Q: The target is a fimbrial protein from Serratia marcescens: MNKTKLALMFGGLVALGASALPAHAELSVGTTTQADIHFSGVLPKVTLNITPASNLQAGEIASGTTLADLEISTIDGSQQILALLPDDTTFKEKIFDEKSMAAKIHSETDPNHVIGVRVGSKEENVVVQGVEGHSYLMTNTALAKTSGWNISTDGLNNDVAPGSYPVLLTAYSYKN

The starting minibinder is: SRRVPLELYTFSEDPGGAVRTHLLIIAGPEDGTAEAVLRVLDRIDVDALSPEDRRKYERLRRRFERAARRQ

Here is the predicted structure of the unmutated complex.
Amino acid sequence: MNKTKLALMFGGLVALGASALPAHAELSVGTTTQADIHFSGVLPKVTLNITPASNLQAGEIASGTTLADLEISTIDGSQQILALLPDDTTFKEKIFDEKSMAAKIHSETDPNHVIGVRVGSKEENVVVQGVEGHSYLMTNTALAKTSGWNISTDGLNNDVAPGSYPVLLTAYSYKN
Amino acid sequence: SRRVPLELYTFSEDPGGAVRTHLLIIAGPEDGTAEAVLRVLDRIDVDALSPEDRRKYERLRRRFERAARRQ
């Protein structure tokens, strides 16, 4: 059964306790394999540390000004391909080159007010890879921690208008 | 007045295997941005935040709720 092939290990767990486990057992079978947790074959958890720049002023902001440094790392120190998804709900008009992504982020209330941004690394090779319909920025090699990744202004931001500009990023460890 | 700082806040949701992080950039006076800030904050899953980020979230929310009442 689907319970069969994995049965020997499925239902099993600790089961135990049974009851609570089986059905919630939704344990669901798929969860462990899809949770992007890979141990014995499960991918390790990651953190995404974002360090915002300080002392920035609204108004004219020069292209290439760092808005925040980004650091993805594995919690257990293992080396993995590390991936960043700039979420489509906040990053608009994405343009990828071979090592970075340019996009627009929009004011919550006025889509005509934008900040042009770029996500990439100053210190390591980033690759762009499509996975299931989404484009990710990934490390070129397995690493425990990224280096030099940031989000910066891109293009002329001649006058950052008043507003709230949400940015959403998701980090993963990745294995093909 | 003329020189308004950009305020940047981060909130990380950790629902399990992936880390989803919000970076909120706020420009301009509180009175003019409060409703927009509150709408963005409503989209963050507070239950998935660390205790530290939850405290930051609550402080920021209270600040902008007050600003919204002043209109």

A: All structures and binding outcomes here are predictions, untested by experiment.

Q: What does H22W do in the binder's second strand?

A: It is predicted to strengthen binding. His22 packs against target Leu168, while Trp22 also reaches Pro166, suggesting that the larger ring covers more of this nonpolar surface. It enters the working design.

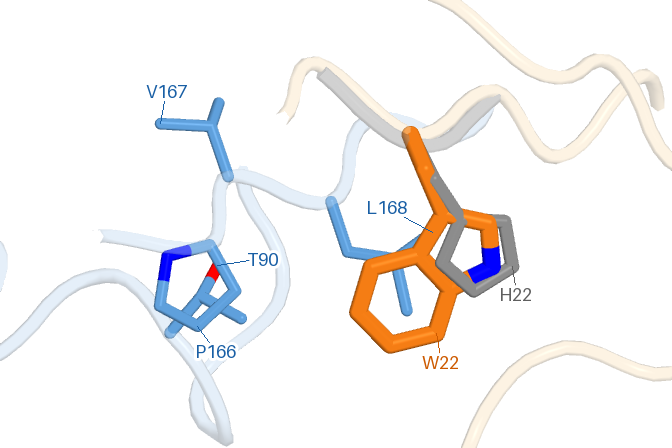
H22W beside target Pro166 and Leu168, with the old side chain gray, the new orange and target residues blue. In every panel, a dashed line is a polar contact in that particular model; the discussion ignores those that don't recur across predictions.

Q: What about V4Y in the opening loop, with T21S in the second strand?

A: Predicted binding is stronger, and both are kept. The contacts don't explain why: binder position 4 retains its backbone hydrogen bond to target Ala58, and position 21 still lies against target Leu48 and Ile50, backbone-bonded to Leu169.

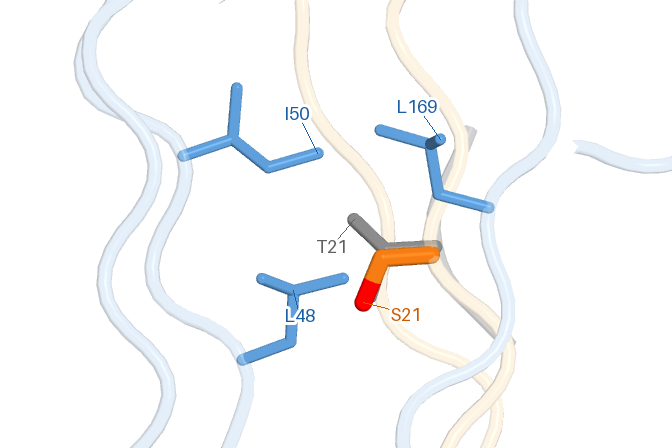
T21S with target Leu48, Ile50 and Leu169.

Q: And Y9F, in the first strand?

A: Predicted binding is essentially unchanged. Neither ring makes steady contact with the target, so the hydroxyl appears dispensable. The working design keeps Tyr9.

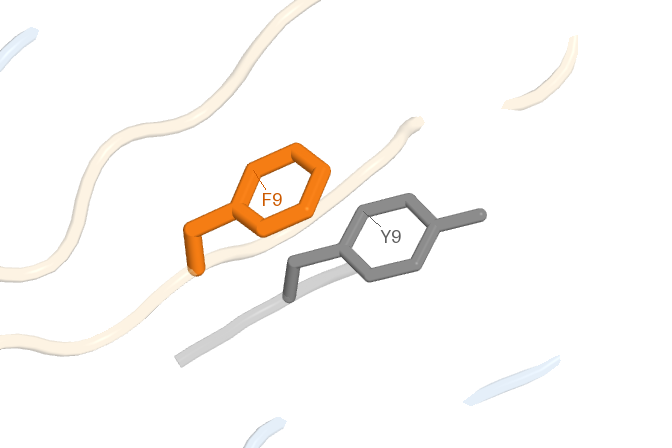
Y9F, with no target residue close enough to draw.

Q: How does S12A fare, further along that strand?

A: It is computed to be neutral. Binder Ser12 only grazes target Leu48, and alanine has no lasting contact, so little seems at stake. Serine stays.

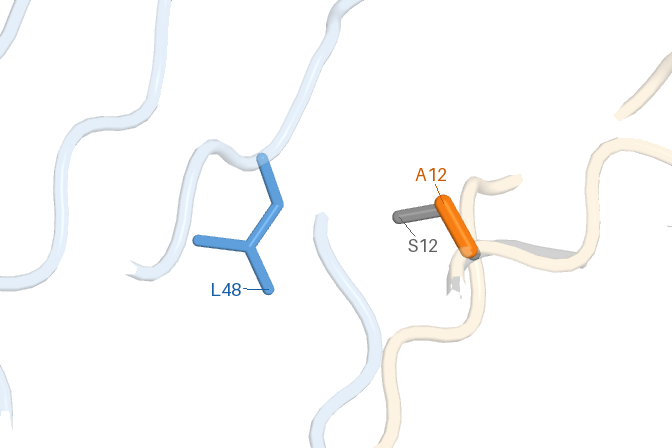
S12A near target Leu48.

Q: What follows from L6Q in the opening loop and E35D in the first helix?

A: A large predicted loss, so neither is kept. Binder Leu6 packs against target Leu56, Gln57, Ala58 and Ile61, and forms a backbone hydrogen bond with Leu56. Polar glutamine loses that bond and the Ala58 and Ile61 contacts. The shorter Asp35 also loses target Thr109, so either substitution could contribute.

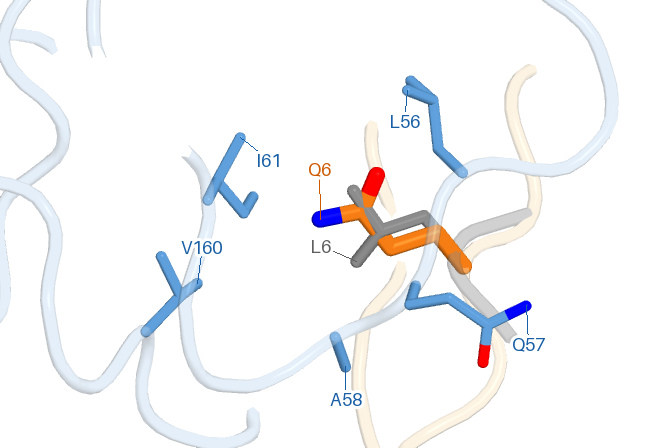
L6Q with target Leu56, Gln57, Ala58 and Ile61.

Q: And V19I with A27F, at opposite ends of the second strand?

A: The pair is expected to reduce affinity and is set aside. Both binder positions keep their backbone bonds, to target Ala171 and Gly163 respectively, and Phe27 adds packing against target Ala58, Val160, Ala161 and Pro162. Binder Ile25 and Arg39 lose contacts, perhaps because the added bulk disturbs the fit.

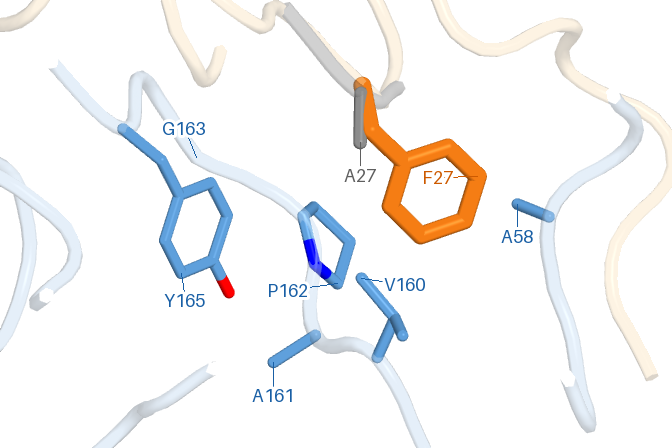
A27F with target Ala58 and Val160 through Gly163.

Q: What about R2T, near the binder's amino terminus?

A: Predicted binding holds about level. Neither residue steadily engages the target, which may be why the charge matters little. Arg2 remains.

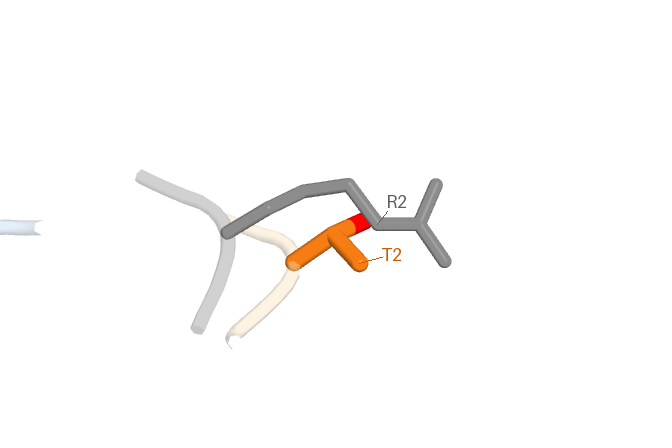
R2T, with no target residue within drawing range.

Q: How about L6T with R43L in the first helix?

A: Predicted binding is much weaker, and both are dropped. Binder Thr6 touches only target Leu56, without the backbone bond. Binder Arg43 forms a salt bridge with target Glu108 and a hydrogen bond to Thr89, and leucine's hydrocarbon side chain can supply neither.

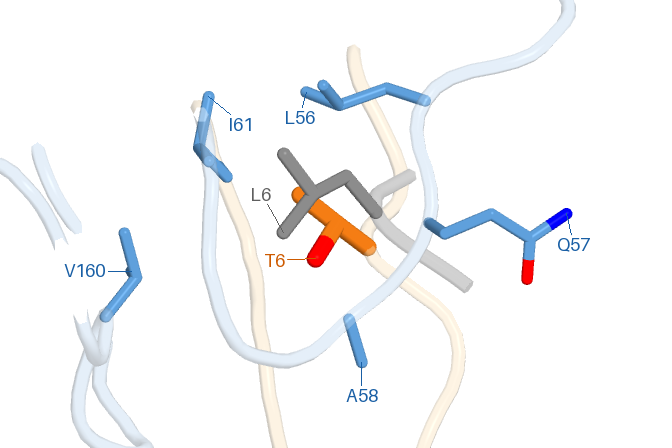
L6T with target Leu56, Gln57, Ala58 and Ile61.

Q: What do G32E and A36G do in that helix?

A: They bring a predicted gain and join the working design. Binder Glu32 packs against target Pro162, where glycine has no steady contact. Binder Ala36 rests on target Thr109 and Ser164, whereas Gly36 merely brushes them. Added reach at one position and less bulk at the other may seat the helix better, though their effects aren't separated.

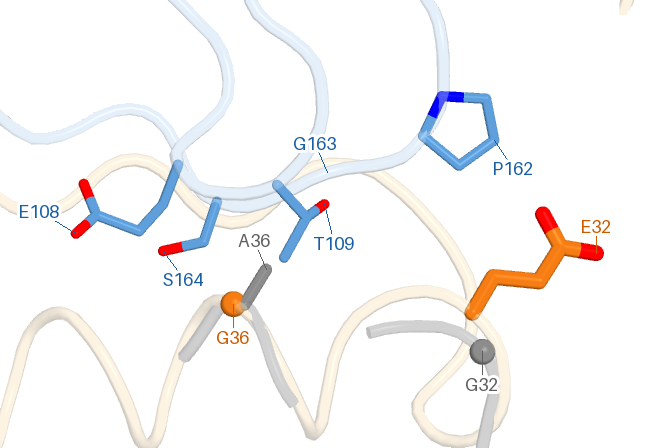
A36G and G32E with target Glu108, Thr109, Pro162 and Ser164.

Q: And R20L in the second strand, with G36T?

A: This is computed to be unfavorable, so Arg20 and Gly36 stay. Binder Leu20 retains target Leu168 but trades Thr170 for Lys5. Binder Thr36 presses against target Thr109, Gly163 and Ser164, while binder Glu35 loses Thr109 and Arg43 loses Thr89. The branched side chain may displace the helix.

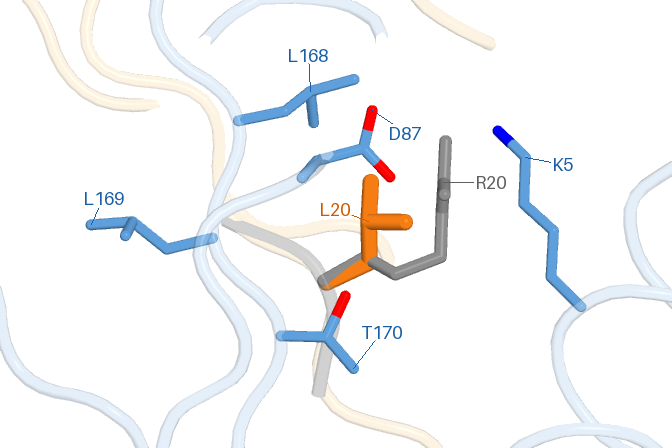
R20L with target Lys5, Leu168 and Thr170.

Q: What happens with L6S and W22M?

A: They are predicted to weaken binding sharply and are discarded. Binder Ser6 scarcely reaches target Leu56 and lacks the backbone bond. Met22 abandons target Pro166 and Leu168 for Phe10. Shrinking both nonpolar anchors plausibly loosens the interface.

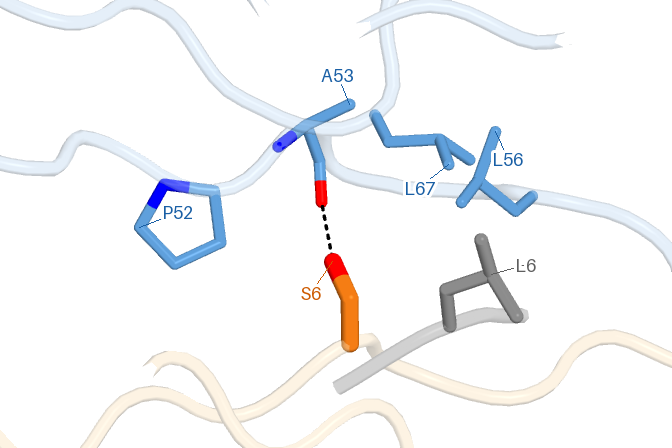
L6S near target Pro52, Ala53, Leu56 and Leu67, with the old binder overlaid on the new pose.

Q: What about G17S, in the loop before the second strand, with R43K?

A: There is no clear predicted change, and neither is adopted. Binder Ser17 adds only glancing contacts around target Tyr172. Lys43 loses the hydrogen bond to target Thr89 but preserves the Glu108 salt bridge, hinting that positive charge is the more useful feature.

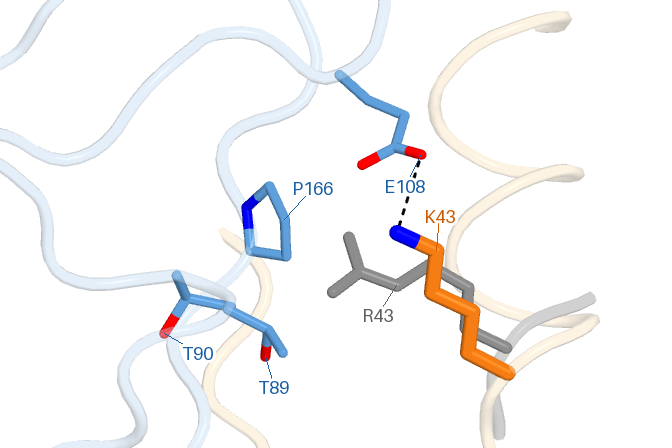
R43K with target Thr89 and Glu108.

Q: And S21T with V37A in the first helix?

A: The variant is computed to be about equal, so the working design stands. Binder Thr21 makes the same contacts as serine, suggesting either fits. Ala37 replaces valine's faint contact with target Ser164 with a backbone hydrogen bond, without evident benefit.

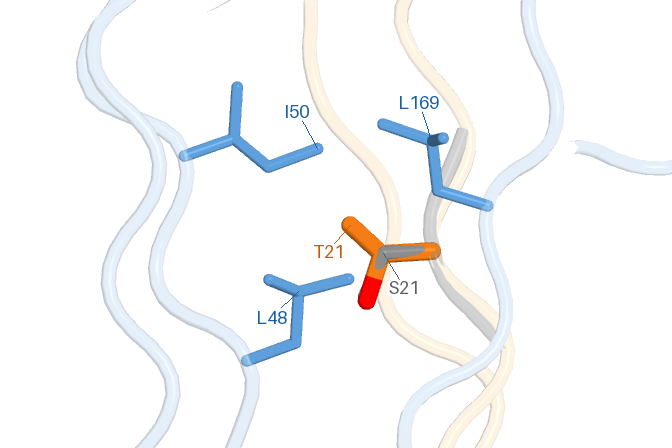
S21T with target Leu48, Ile50 and Leu169.

Q: How does S12A fare alongside V19A?

A: Expected affinity hardly moves, and neither is retained. Binder Ala12 again loses a marginal contact. Ala19 keeps the backbone bond to target Ala171 and the packing on Leu48, adding Val46 and Thr47, so a smaller side chain appears sufficient.

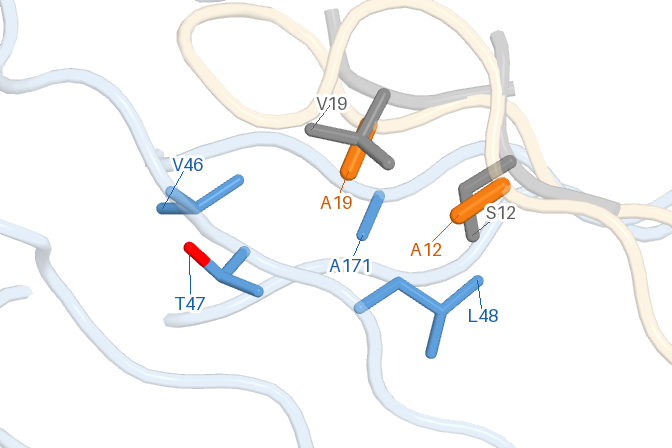
V19A and S12A with target Val46, Thr47, Leu48 and Ala171.

Q: What about L23R in the second strand and V40T in the first helix?

A: The result is a steep predicted loss, and both are left out. Binder Arg23 keeps the backbone bond to target Val167 but loses leucine's packing there. Thr40 stays on target Pro166, exchanging Glu108 packing for a hydrogen bond to Ser164. Charge or polarity probably suits these nonpolar contacts poorly.

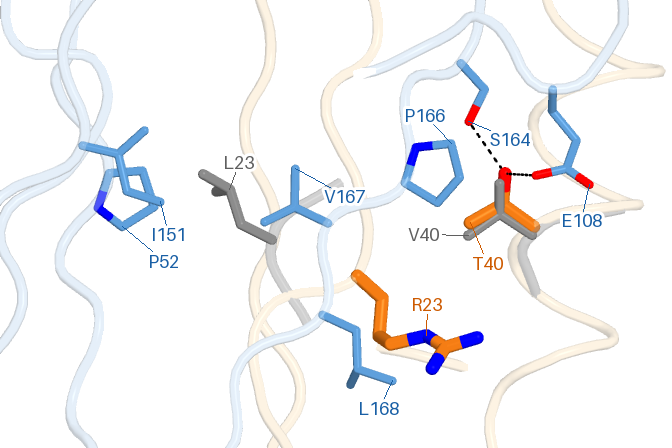
L23R and V40T with target Glu108, Ser164, Pro166 and Val167.

Q: And L6K with R39Y in the first helix?

A: They are expected to reduce affinity greatly and aren't carried forward. Binder Lys6 packs against target Leu56, Ile61 and Val160 and hydrogen-bonds to the Gln57 and Gly59 backbones. However, the backbone bonds from binder position 6 to target Leu56 and from binder Tyr4 to target Ala58 disappear, suggesting a displaced loop. Tyr39 keeps target Glu108 but loses Thr109.

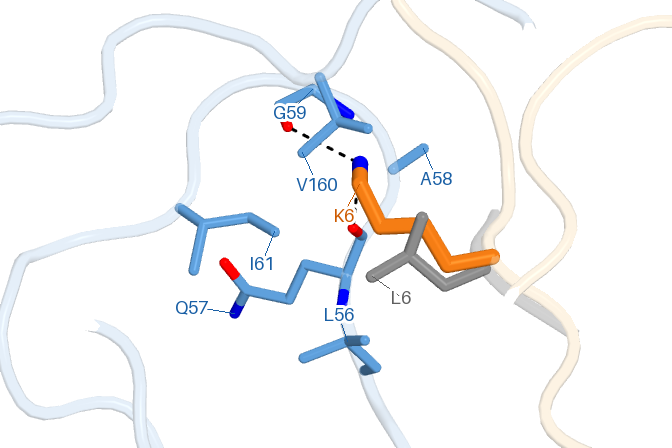
L6K with target Leu56, Gln57, Gly59, Ile61 and Val160.

Q: Which design comes out best overall?

A: The one carrying V4Y, T21S, H22W, G32E and A36G, with much stronger predicted binding than the start: SRRYPLELYTFSEDPGGAVRSWLLIIAGPEDETAEGVLRVLDRIDVDALSPEDRRKYERLRRRFERAARRQ

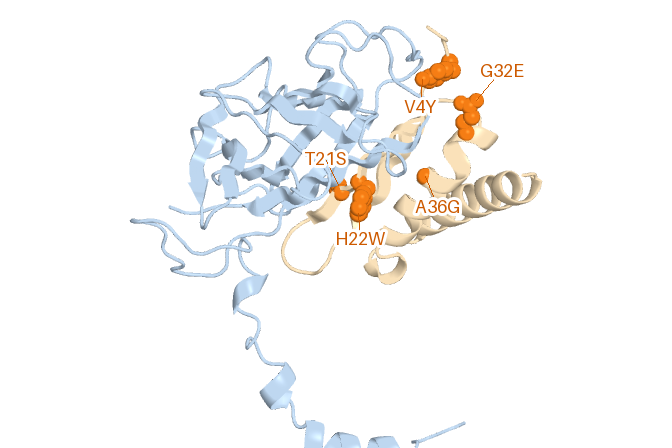
The final complex, target pale blue and binder pale orange, with substituted side chains as orange spheres.

Q: What does this target want from a binder?

A: The predictions favor a strand whose positions 19, 21, 23, 25 and 27 pair through the backbone with the target from Ala171 to Gly163. Along it they favor a small residue at 21, leucine at 23 against target Val167, and tryptophan at 22 over target Pro166 and Leu168.

In the opening loop, they favor Tyr4 and Leu6 holding target Ala58 and Leu56. Every polar or charged replacement of Leu6 loses its backbone bond and accompanies a large predicted loss, though always alongside another substitution.

In the helix, they favor Glu32 against target Pro162 together with Gly36, nonpolar Val40 against target Pro166, and a positive charge at 43 facing target Glu108. With the same caution about paired substitutions, they disfavor polar residues at binder positions 23 and 40 and added bulk at 27 and 36, even when it creates new contacts.